Designing an antibody against a LuxR family regulator

How can an antibody hold a surface that mixes exposed hydrophobic side chains with charged ones? This site on a LuxR family transcriptional regulator from Alcaligenaceae sets tryptophans, leucines and isoleucine beside lysine and glutamates, so a binder must cover greasy patches without stranding polar groups. All structures and binding effects here are computed, and however reasonable they look, none has been measured.

Target sequence: MQRPSAPTELAELAGTPPAAPPKPLSQRERTCLHWAAVGKTSWETSLILGVSEHTVNFHLKNACRKLGVRTRRAAVVAALQRGVLGPLTDAPAPHS

Starting antibody Fv: VH: QVQLQQWGAGLLKPSETLSLTCAVYGGSFSNVFWSWIRQPPGKGLEWIGEIYYDGSTNYNPSLKSRVTISVDTSKNQFSLKLSSVTAADTAVYYCARRPLQRDPNSIFNWGQGTLVTVSS VL: DVVMTQSPLSLPVTPGEPASISCRSSQSLVNSDGYNQLDWYLQKPGQSPQLLIYLASKRASGVPDRFSGSGSGTDFTLKISRVEAEDVGVYYCMQNYDALSTFGQGTKVEIK

Predicted complex (target, then binder):
């Protein structure tokens, strides 16, 4: 059997390199964004999570970087638009 | 307006588990830390820990290995468990409502207190 | 841990006399919004503690205007402009800046 070998098939395969997966938000980054989305300050979030305010700010900064935005407000909007936050009704739902 | 009522066994033997419950009447459960504080006889106040209405907890590090605070939003109740008690855990135990936001409408209330005595 | 230190620990007073209680924290209690996370409580004999002052200087609902709080950062003061017999008890400061809340040792105010 005399099929032309590898080069033609490799050329076709070389046209579609695998895309690197985007780095997802960590659970802590999502949690900090969740509280920001419902209107908590970084200090309020730090009390809820039992961590320092600097730690909350670190996670929000990283979330901004991963979402490609410069501000927390923009990160909240981007995260909501991309569906990477859970339902906001699971957080500070009013008592009924 | 908001009232806290607490109950639980007041006399324990060493190594038992302290268990107290606090019921909340007349107020919203949301945006509030539900706290436990204790006071040994003749001594000052010691913060034990708290639970936010979403289930997040913060505990005093000196007690953390023995403390569990839980919330049951369907009953408007929260509870304290403190395992492996000794005589040093004898105190009046208070539940308290601590709003996250501190503004003119903030209400911070304490329960009536429960004396828990651990026999020697 | 944020350490809260009160002075004096015992304060005998005559009714009508002013009273002043100091509370010092081992670190600043000012949060990023500019608010001092410092509360004052009164525990009257045989009662649960009750909130007097929040955010260092704001009176809780129903607290008489003879009570006032002041200070910022690490140094705080509770003042009673004219002590009444019903003001006896133990006064505590408490910080809420850190997720681990801590109390001062208490100041016992009593009538001489």
């Amino acid at each position: 059997m005399q099929r032309p070998s590898a080069p033609t098939e490799l050329a076709e395969l070389a046209g579609t390199p695998p895309a690197a997966p985007p780095k997802p938000l960590s659970q802590r980054e999502r949690t900090c964004l969740h509280w920001a989305a419902v209107g908590k300050t970084s200090w309020e979030t730090s009390l809820i999570l039992g961590v320092s305010e600097h730690t909350v700010n670190f996670h929000l900064k990283n979330a901004c970087r991963k979402l490609g935005v410069r501000t927390r407000r923009a990160a909240v909007v981007a995260a909501l638009q991309r569906g990477v936050l859970g339902p906001l009704t699971d957080a500070p739902a009013p008592h009924s | 307006q908001v009232q806290l009522q607490q109950w639980g066994a007041g006399l324990l033997k060493p190594s038992e588990t302290l268990s107290l419950t606090c019921a909340v009447y007349g107020g919203s459960f949301s945006n509030v830390f539900w706290s436990w504080i204790r006071q040994p006889p003749g001594k000052g106040l010691e913060w034990i820990g708290e639970i936010y209405y979403d289930g997040s907890t913060n505990y005093n590090p000196s007690l953390k290995s023995r403390v569990t605070i839980s919330v049951d939003t369907s009953k408007n109740q929260f509870s304290l468990k403190l395992s492996s008690v000794t005589a040093a855990d004898t105190a009046v135990y208070y539940c308290a409502r601590r709003p996250l936001q501190r503004d003119p409408n903030s209400i911070f209330n304490w329960g009536q207190g429960t004396l828990v005595t651990v026999s020697s | 841990d944020v350490v809260m230190t009160q002075s004096p620990l015992s304060l005998p007073v005559t009714p009508g006399e002013p009273a002043s209680i100091s509370c010092r924290s081992s670190q600043s209690l000012v949060n990023s919004d500019g608010y001092n996370q410092l509360d004052w409580y009164l525990q009257k004999p045989g009662q649960s503690p009750q909130l007097l002052i929040y955010l260092a200087s704001k009176r809780a609902s129903g607290v008489p205007d003879r009570f006032s709080g002041s200070g910022s950062g690490t140094d705080f003061t509770l003042k009673i402009s004219r002590v009444e017999a019903e003001d006896v008890g133990v006064y505590y400061c408490m910080q809420n800046y850190d997720a681990l809340s801590t109390f001062g040792q208490g100041t016992k105010v009593e009538i001489k």

Numbering is sequential along each chain. HC and LC mark the antibody's heavy and light chains, and each variant is compared with the parent, the best design so far.

Q: What happens with glutamate in place of HC Tyr52 and isoleucine in place of LC Gln37?

A: The predicted effect is strongly negative. HC Tyr52 lies against target Trp35 and Ile48, and LC Gln37 against target Trp43, but the variant cannot be placed reliably. A carboxylate probably suits that hydrophobic patch poorly, though either mutation could be responsible.

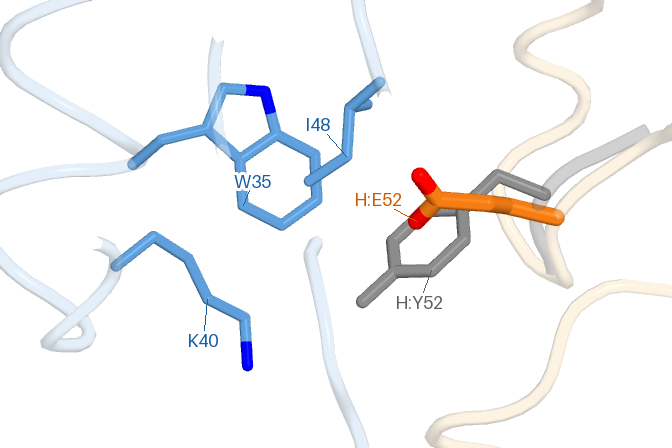
Glutamate (new, orange) replaces HC Tyr52 (old, gray) near target Trp35, Lys40 and Ile48 (blue), on the parent's pose. Dashes in these pictures mark polar contacts in a single prediction; the text goes by what most predictions agree on, which may be fewer bonds.

Q: How about tyrosine in place of HC Phe29, glycine in place of HC Tyr53, aspartate in place of HC Asn58 and phenylalanine in place of LC Tyr97?

A: This variant ranks far lower, and its pose is uncertain. Glycine removes the ring that meets target Ala91. Aspartate lacks the amide donor with which HC Asn58 likely bonds to the backbone of target Leu47 and Gly50.

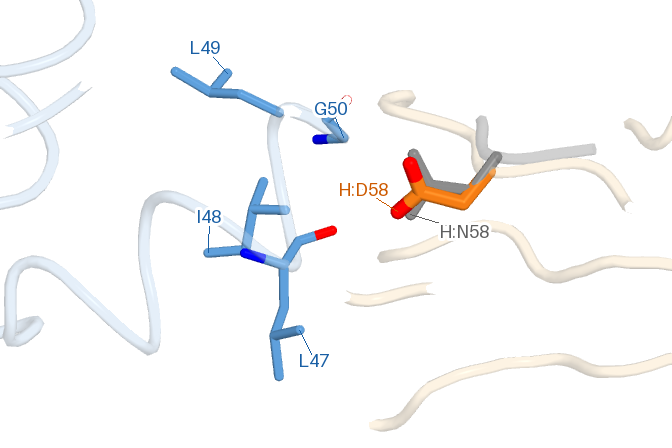
Aspartate at HC 58 near target Leu47 and Gly50, on the parent's pose.

Q: What follows from arginine in place of HC Ser28, serine in place of HC Tyr53, phenylalanine in place of HC Leu100 and serine in place of LC Asp33?

A: A much poorer predicted binder results, with no dependable pose. HC Leu100, in CDR-H3, nestles among target Lys40, Glu44 and Leu47, where a rigid ring may not fit. The tyrosine facing target Ala91 also goes.

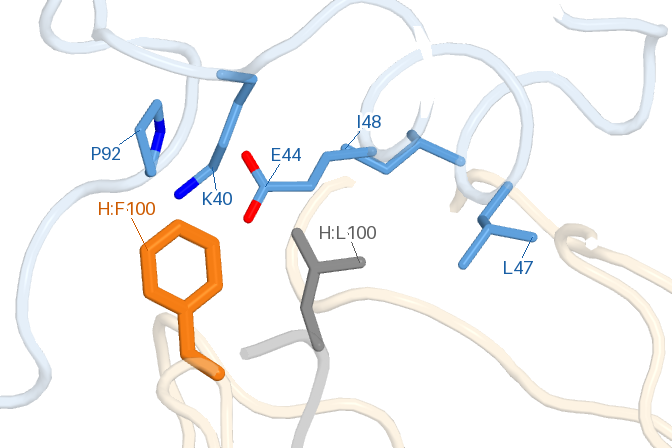
Phenylalanine at HC 100 near target Lys40, Glu44 and Leu47, on the parent's pose.

Q: What about leucine in place of HC Phe29, phenylalanine in place of HC Tyr52, leucine in place of HC Ser56 and tryptophan in place of HC Leu100?

A: The set is predicted to be highly deleterious, leaving the contacts uncertain. It enlarges HC 56, beside target Ile48, and HC 100, so crowding is one possible cause.

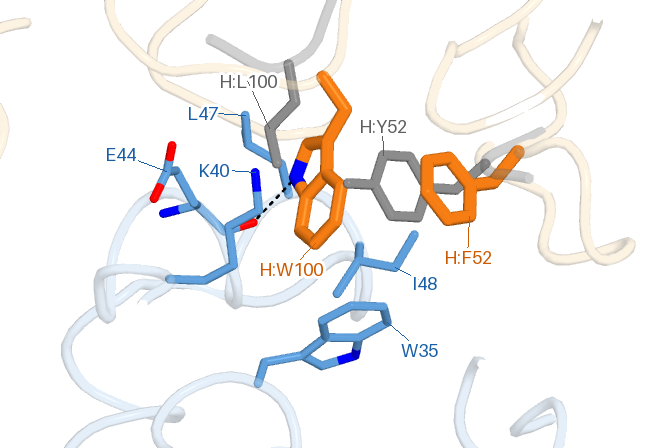
Tryptophan at HC 100 and phenylalanine at HC 52 near target Trp35, Glu44 and Ile48.

Q: Where does a variant rank with serine in place of HC Phe33, phenylalanine in place of HC Leu100, tryptophan in place of LC Tyr97 and serine in place of LC Asp98?

A: It ranks far lower, without a trustworthy pose. HC Phe33, in CDR-H1, covers target Leu47 and Ile48, which small, polar serine could hardly do. The other mutations may contribute.

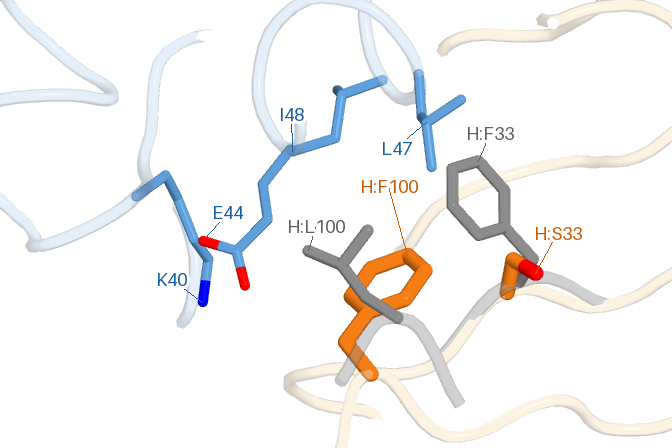
Phenylalanine at HC 100 and serine at HC 33 near target Leu47 and Ile48, on the parent's pose.

Q: What comes of glutamate in place of HC Gln101, histidine in place of LC Asn31, asparagine in place of LC Tyr35 and glutamine in place of LC Asp98?

A: The combination is predicted to be neutral. Histidine rests on target Trp43 as asparagine does, LC 35 stays clear, and LC 98 still grazes target Leu47. HC Glu101 brings like charge near target Glu44 without an evident net cost.

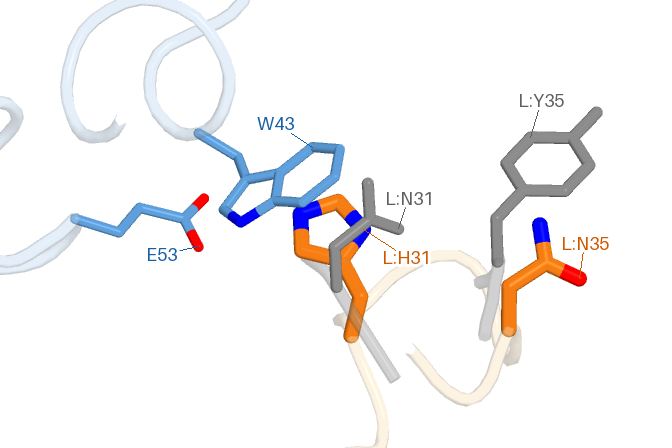
Histidine at LC 31 and asparagine at LC 35 with target Trp43 and Glu53.

Q: And valine in place of HC Phe33, isoleucine in place of HC Tyr53, serine in place of LC Asn96 and lysine in place of LC Asp98?

A: The predicted effect is sharply negative, and no credible pose emerges. The two LC positions only brush the target, so suspicion falls on losing the rings against target Leu47, Ile48 and Ala91.

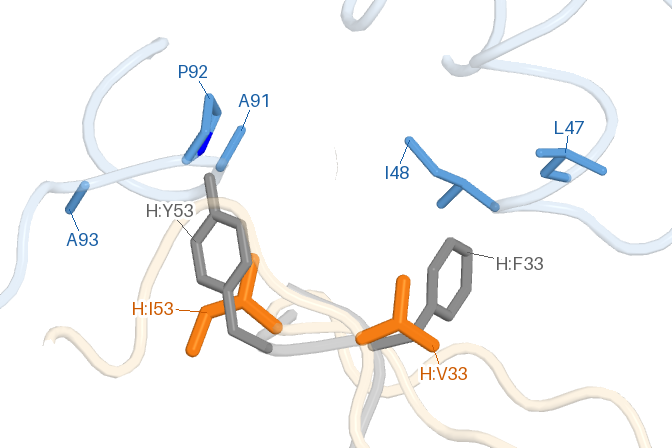
Isoleucine at HC 53 and valine at HC 33 near target Leu47, Ile48 and Ala91, on the parent's pose.

Q: How does the antibody fare with histidine in place of HC Ser30, arginine in place of HC Ser56, glycine in place of HC Asn58 and phenylalanine in place of HC Leu100?

A: It is a far poorer predicted binder, with an unsettled pose. Glycine cannot reproduce the asparagine's hydrogen bonds. Every variant with an aromatic at HC 100 ranks far lower, though each carries other mutations.

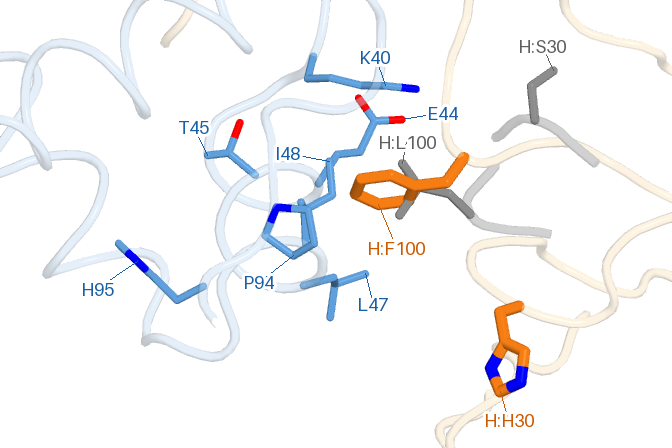
Phenylalanine at HC 100 and histidine at HC 30 with target Glu44, Leu47 and Pro94.

Q: What is the effect of glycine in place of HC Phe29, isoleucine in place of HC Tyr52, histidine in place of LC Ser32 and tyrosine in place of LC Gln37?

A: Together they are predicted to be very deleterious, and the placement is unreliable. They alter the partners of target Trp35, Trp43 and Glu53 at once. HC Phe29 has no lasting target contact but may support its loop.

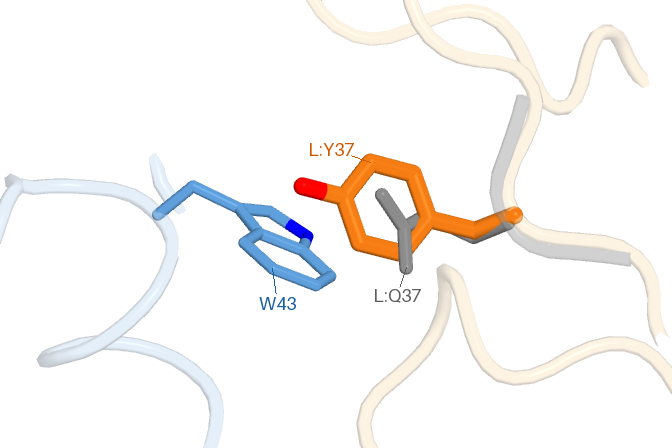
Tyrosine at LC 37 beside target Trp43, on the parent's pose.

Q: What about tyrosine in place of HC Ser30, leucine in place of HC Phe33, asparagine in place of LC Ser32 and isoleucine in place of LC Tyr97?

A: The variant ranks much lower and has no convincing pose. Leucine may cover target Leu47 and Ile48 less fully than phenylalanine, and asparagine may disturb the serine's hydrogen bond to target Glu53.

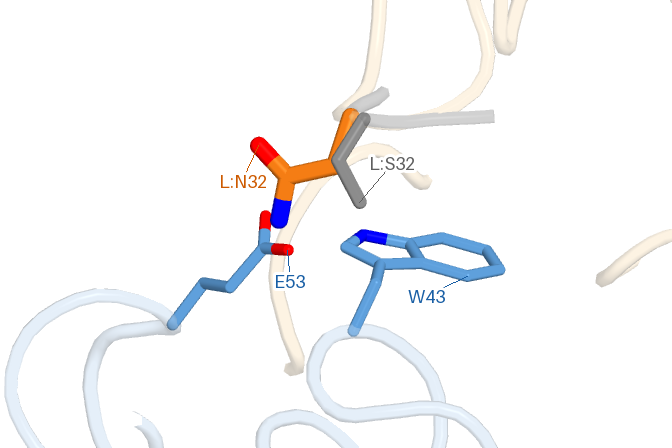
Asparagine at LC 32 near target Trp43 and Glu53, on the parent's pose.

Q: What happens with threonine in place of HC Ser56, histidine in place of LC Asn31, asparagine in place of LC Tyr35 and glutamine in place of LC Asp98?

A: The predicted effect is negligible. Threonine keeps the contact with target Ile48, and histidine that with target Trp43. New hydrogen bonds, from HC Asn58 to the target Ile48 backbone and HC Gln101 to target Glu44, bring no clear advantage.

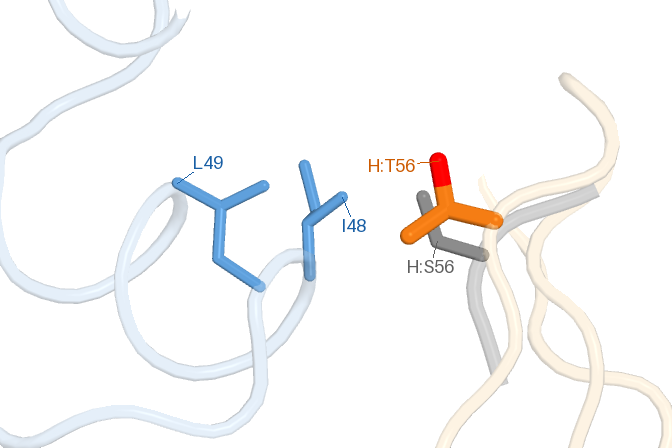
Threonine at HC 56 beside target Ile48 and Leu49.

Q: How about arginine in place of HC Gln101, glycine in place of HC Arg102, histidine in place of HC Asp103 and glutamine in place of LC Asp98?

A: This set is predicted to be beneficial and becomes the parent. The HC Gly102 backbone hydrogen-bonds to target Glu44, whereas the old arginine has no steady contact. HC Arg101 only skims that glutamate, and HC His103 stays clear. HC Tyr52 and the HC Leu100 backbone gain hydrogen bonds to target Lys40, while the leucine gives up packing on Lys40 and Leu47. Glycine's flexibility may let CDR-H3 resettle, but no mutation is isolated.

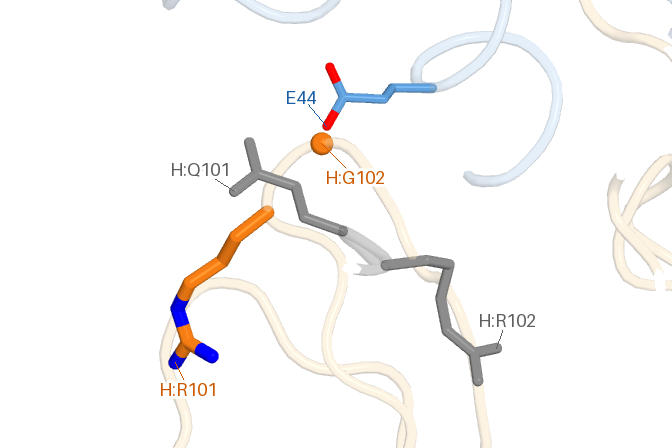
Glycine at HC 102 and arginine at HC 101 near target Glu44, with the old binder on the new pose.

Q: What follows from threonine in place of HC Ser56 and serine in place of HC Asn105?

A: The variant ranks level with the parent. Threonine sits more closely on target Ile48, while HC 105 shifts from target Leu47 to Trp43. Nearby contacts are gained, but LC Ala99 leaves target Leu47, so the changes may balance.

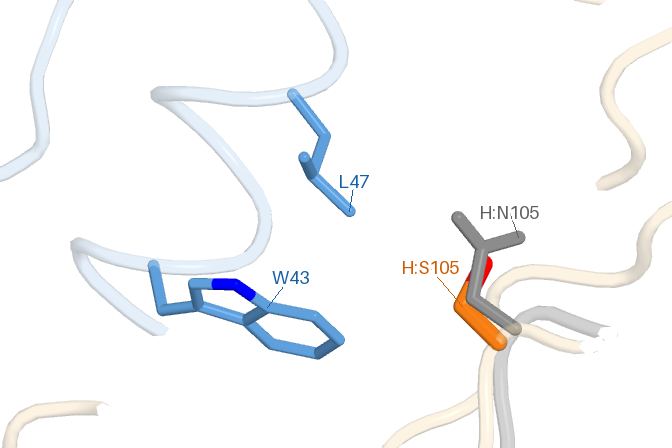
Serine at HC 105 near target Trp43 and Leu47.

Q: What comes of isoleucine in place of HC Pro104 and threonine in place of HC Ser106?

A: The result is a better predicted binder, and both mutations are kept. Neither position steadily touches the target before or after, and LC Ala99 loses its packing on target Leu47. The contacts do not explain the gain; a change in CDR-H3 shape might.

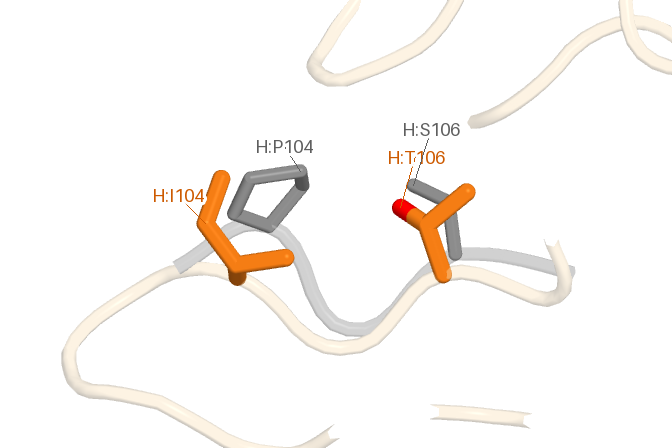
Isoleucine at HC 104 and threonine at HC 106, with no target residue close enough to draw.

Q: And glutamine in place of HC Ser28 with glycine in place of HC Ser30?

A: The pair is predicted to be neutral. Both CDR-H1 positions remain without a steady target contact, which probably explains their tolerance.

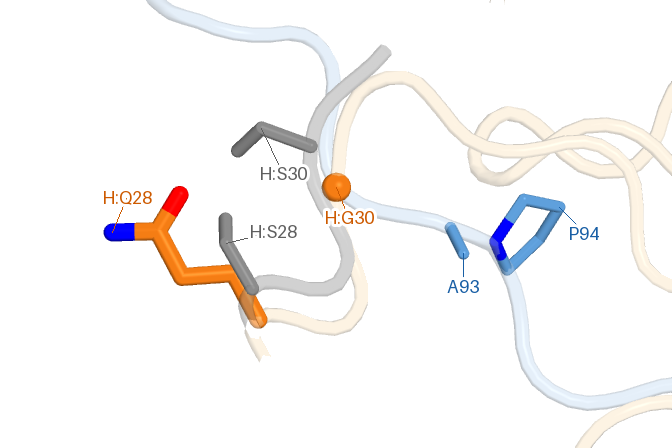
Glycine at HC 30 and glutamine at HC 28 near target Ala93 and Pro94.

Q: What about threonine in place of HC Ser30 and tyrosine in place of HC Phe33?

A: The predicted effect is strongly negative. HC 30 stays out of contact, while HC 33 trades packing on target Leu47 and Ile48 for hydrogen bonds to their backbone. Although HC Leu100 regains target Leu47, the hydroxyl seems to spoil a close hydrophobic fit.

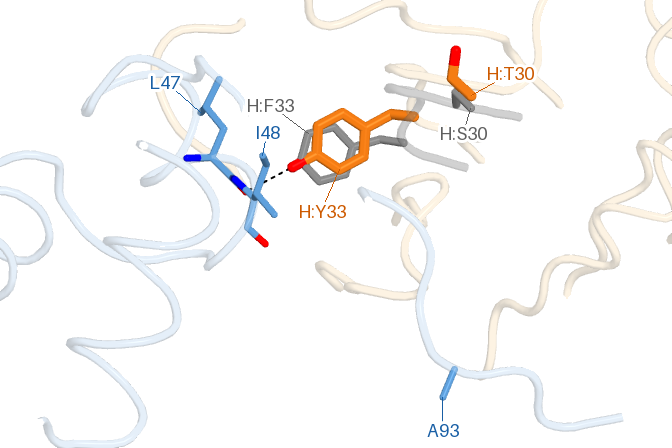
Tyrosine at HC 33 and threonine at HC 30 with target Leu47, Ile48 and Ala93.

Q: Where does a variant rank with aspartate in place of HC Gly102 and tyrosine in place of LC Ser32?

A: It ranks far lower. Aspartate loses the backbone bond to target Glu44, merely grazing it and Trp43, while tyrosine leans on target Glu53 without the serine's hydrogen bond. Both glutamates lose a bonding partner, a plausible cause.

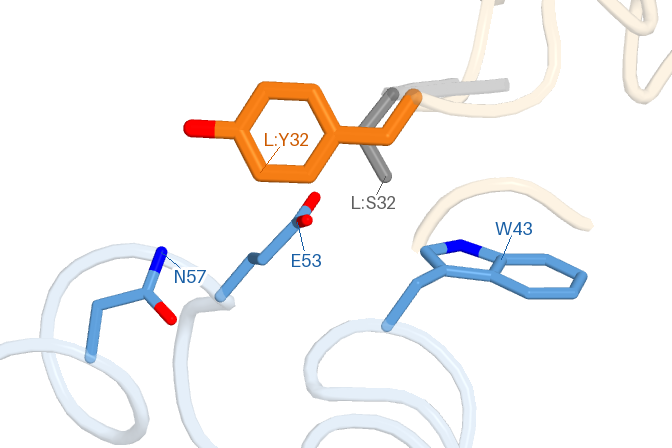
Tyrosine at LC 32 near target Trp43, Glu53 and Asn57.

Q: What is the effect of alanine in place of HC Gly27 and proline in place of HC Ser28?

A: The ranking is essentially unchanged. Neither position engages the target before or after, and the loop apparently accepts stiffer residues.

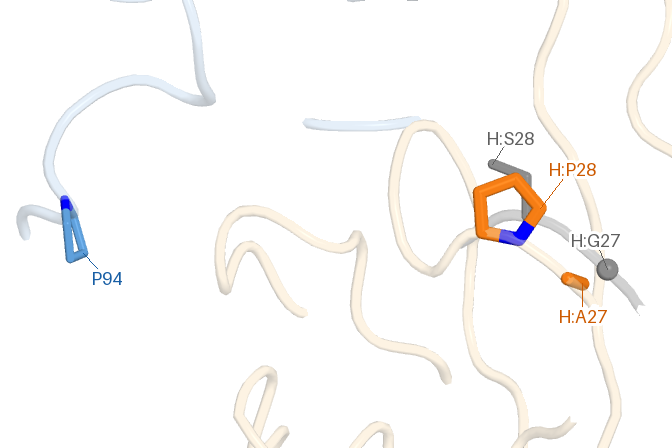
Alanine at HC 27 and proline at HC 28 near target Pro94.

The best design carries HC Arg101, Gly102, His103, Ile104 and Thr106 with LC Gln98. It is a far better predicted binder than the starting antibody, and its modelled interface is moderately confident.

Final sequence: VH: QVQLQQWGAGLLKPSETLSLTCAVYGGSFSNVFWSWIRQPPGKGLEWIGEIYYDGSTNYNPSLKSRVTISVDTSKNQFSLKLSSVTAADTAVYYCARRPLRGHINTIFNWGQGTLVTVSS VL: DVVMTQSPLSLPVTPGEPASISCRSSQSLVNSDGYNQLDWYLQKPGQSPQLLIYLASKRASGVPDRFSGSGSGTDFTLKISRVEAEDVGVYYCMQNYQALSTFGQGTKVEIK

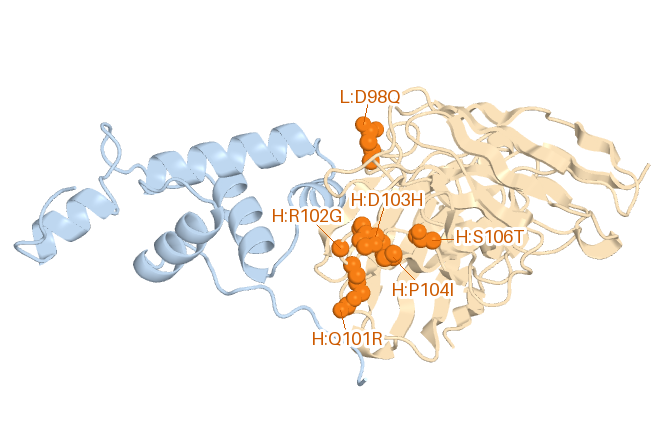
The final complex, with the target pale blue, the binder pale orange and mutated side chains as orange spheres.

The predictions favor aromatic cover for the target's hydrophobic residues: HC Phe33 on Leu47 and Ile48, HC Tyr52 on Trp35 and Ile48, and HC Tyr53 on Ala91. They also favor keeping the HC Asn58 amide at the backbone of target Leu47 and Gly50, and leucine at HC 100. Target Trp43 is met by HC Asn105, LC Asn31, LC Gln37 and the LC Tyr97 backbone.

For the target's charges, they favor hydrogen bonds: HC Asn31, HC Tyr52 and the HC Leu100 backbone to Lys40, a glycine backbone at HC 102 to Glu44, and a small serine at LC 32 to Glu53. They disfavor replacing HC Phe33 even with tyrosine, exchanging HC Tyr52 or Tyr53, aromatics at HC 100, aspartate at HC 102 and larger residues at LC 32, although each of these comes bundled with other mutations.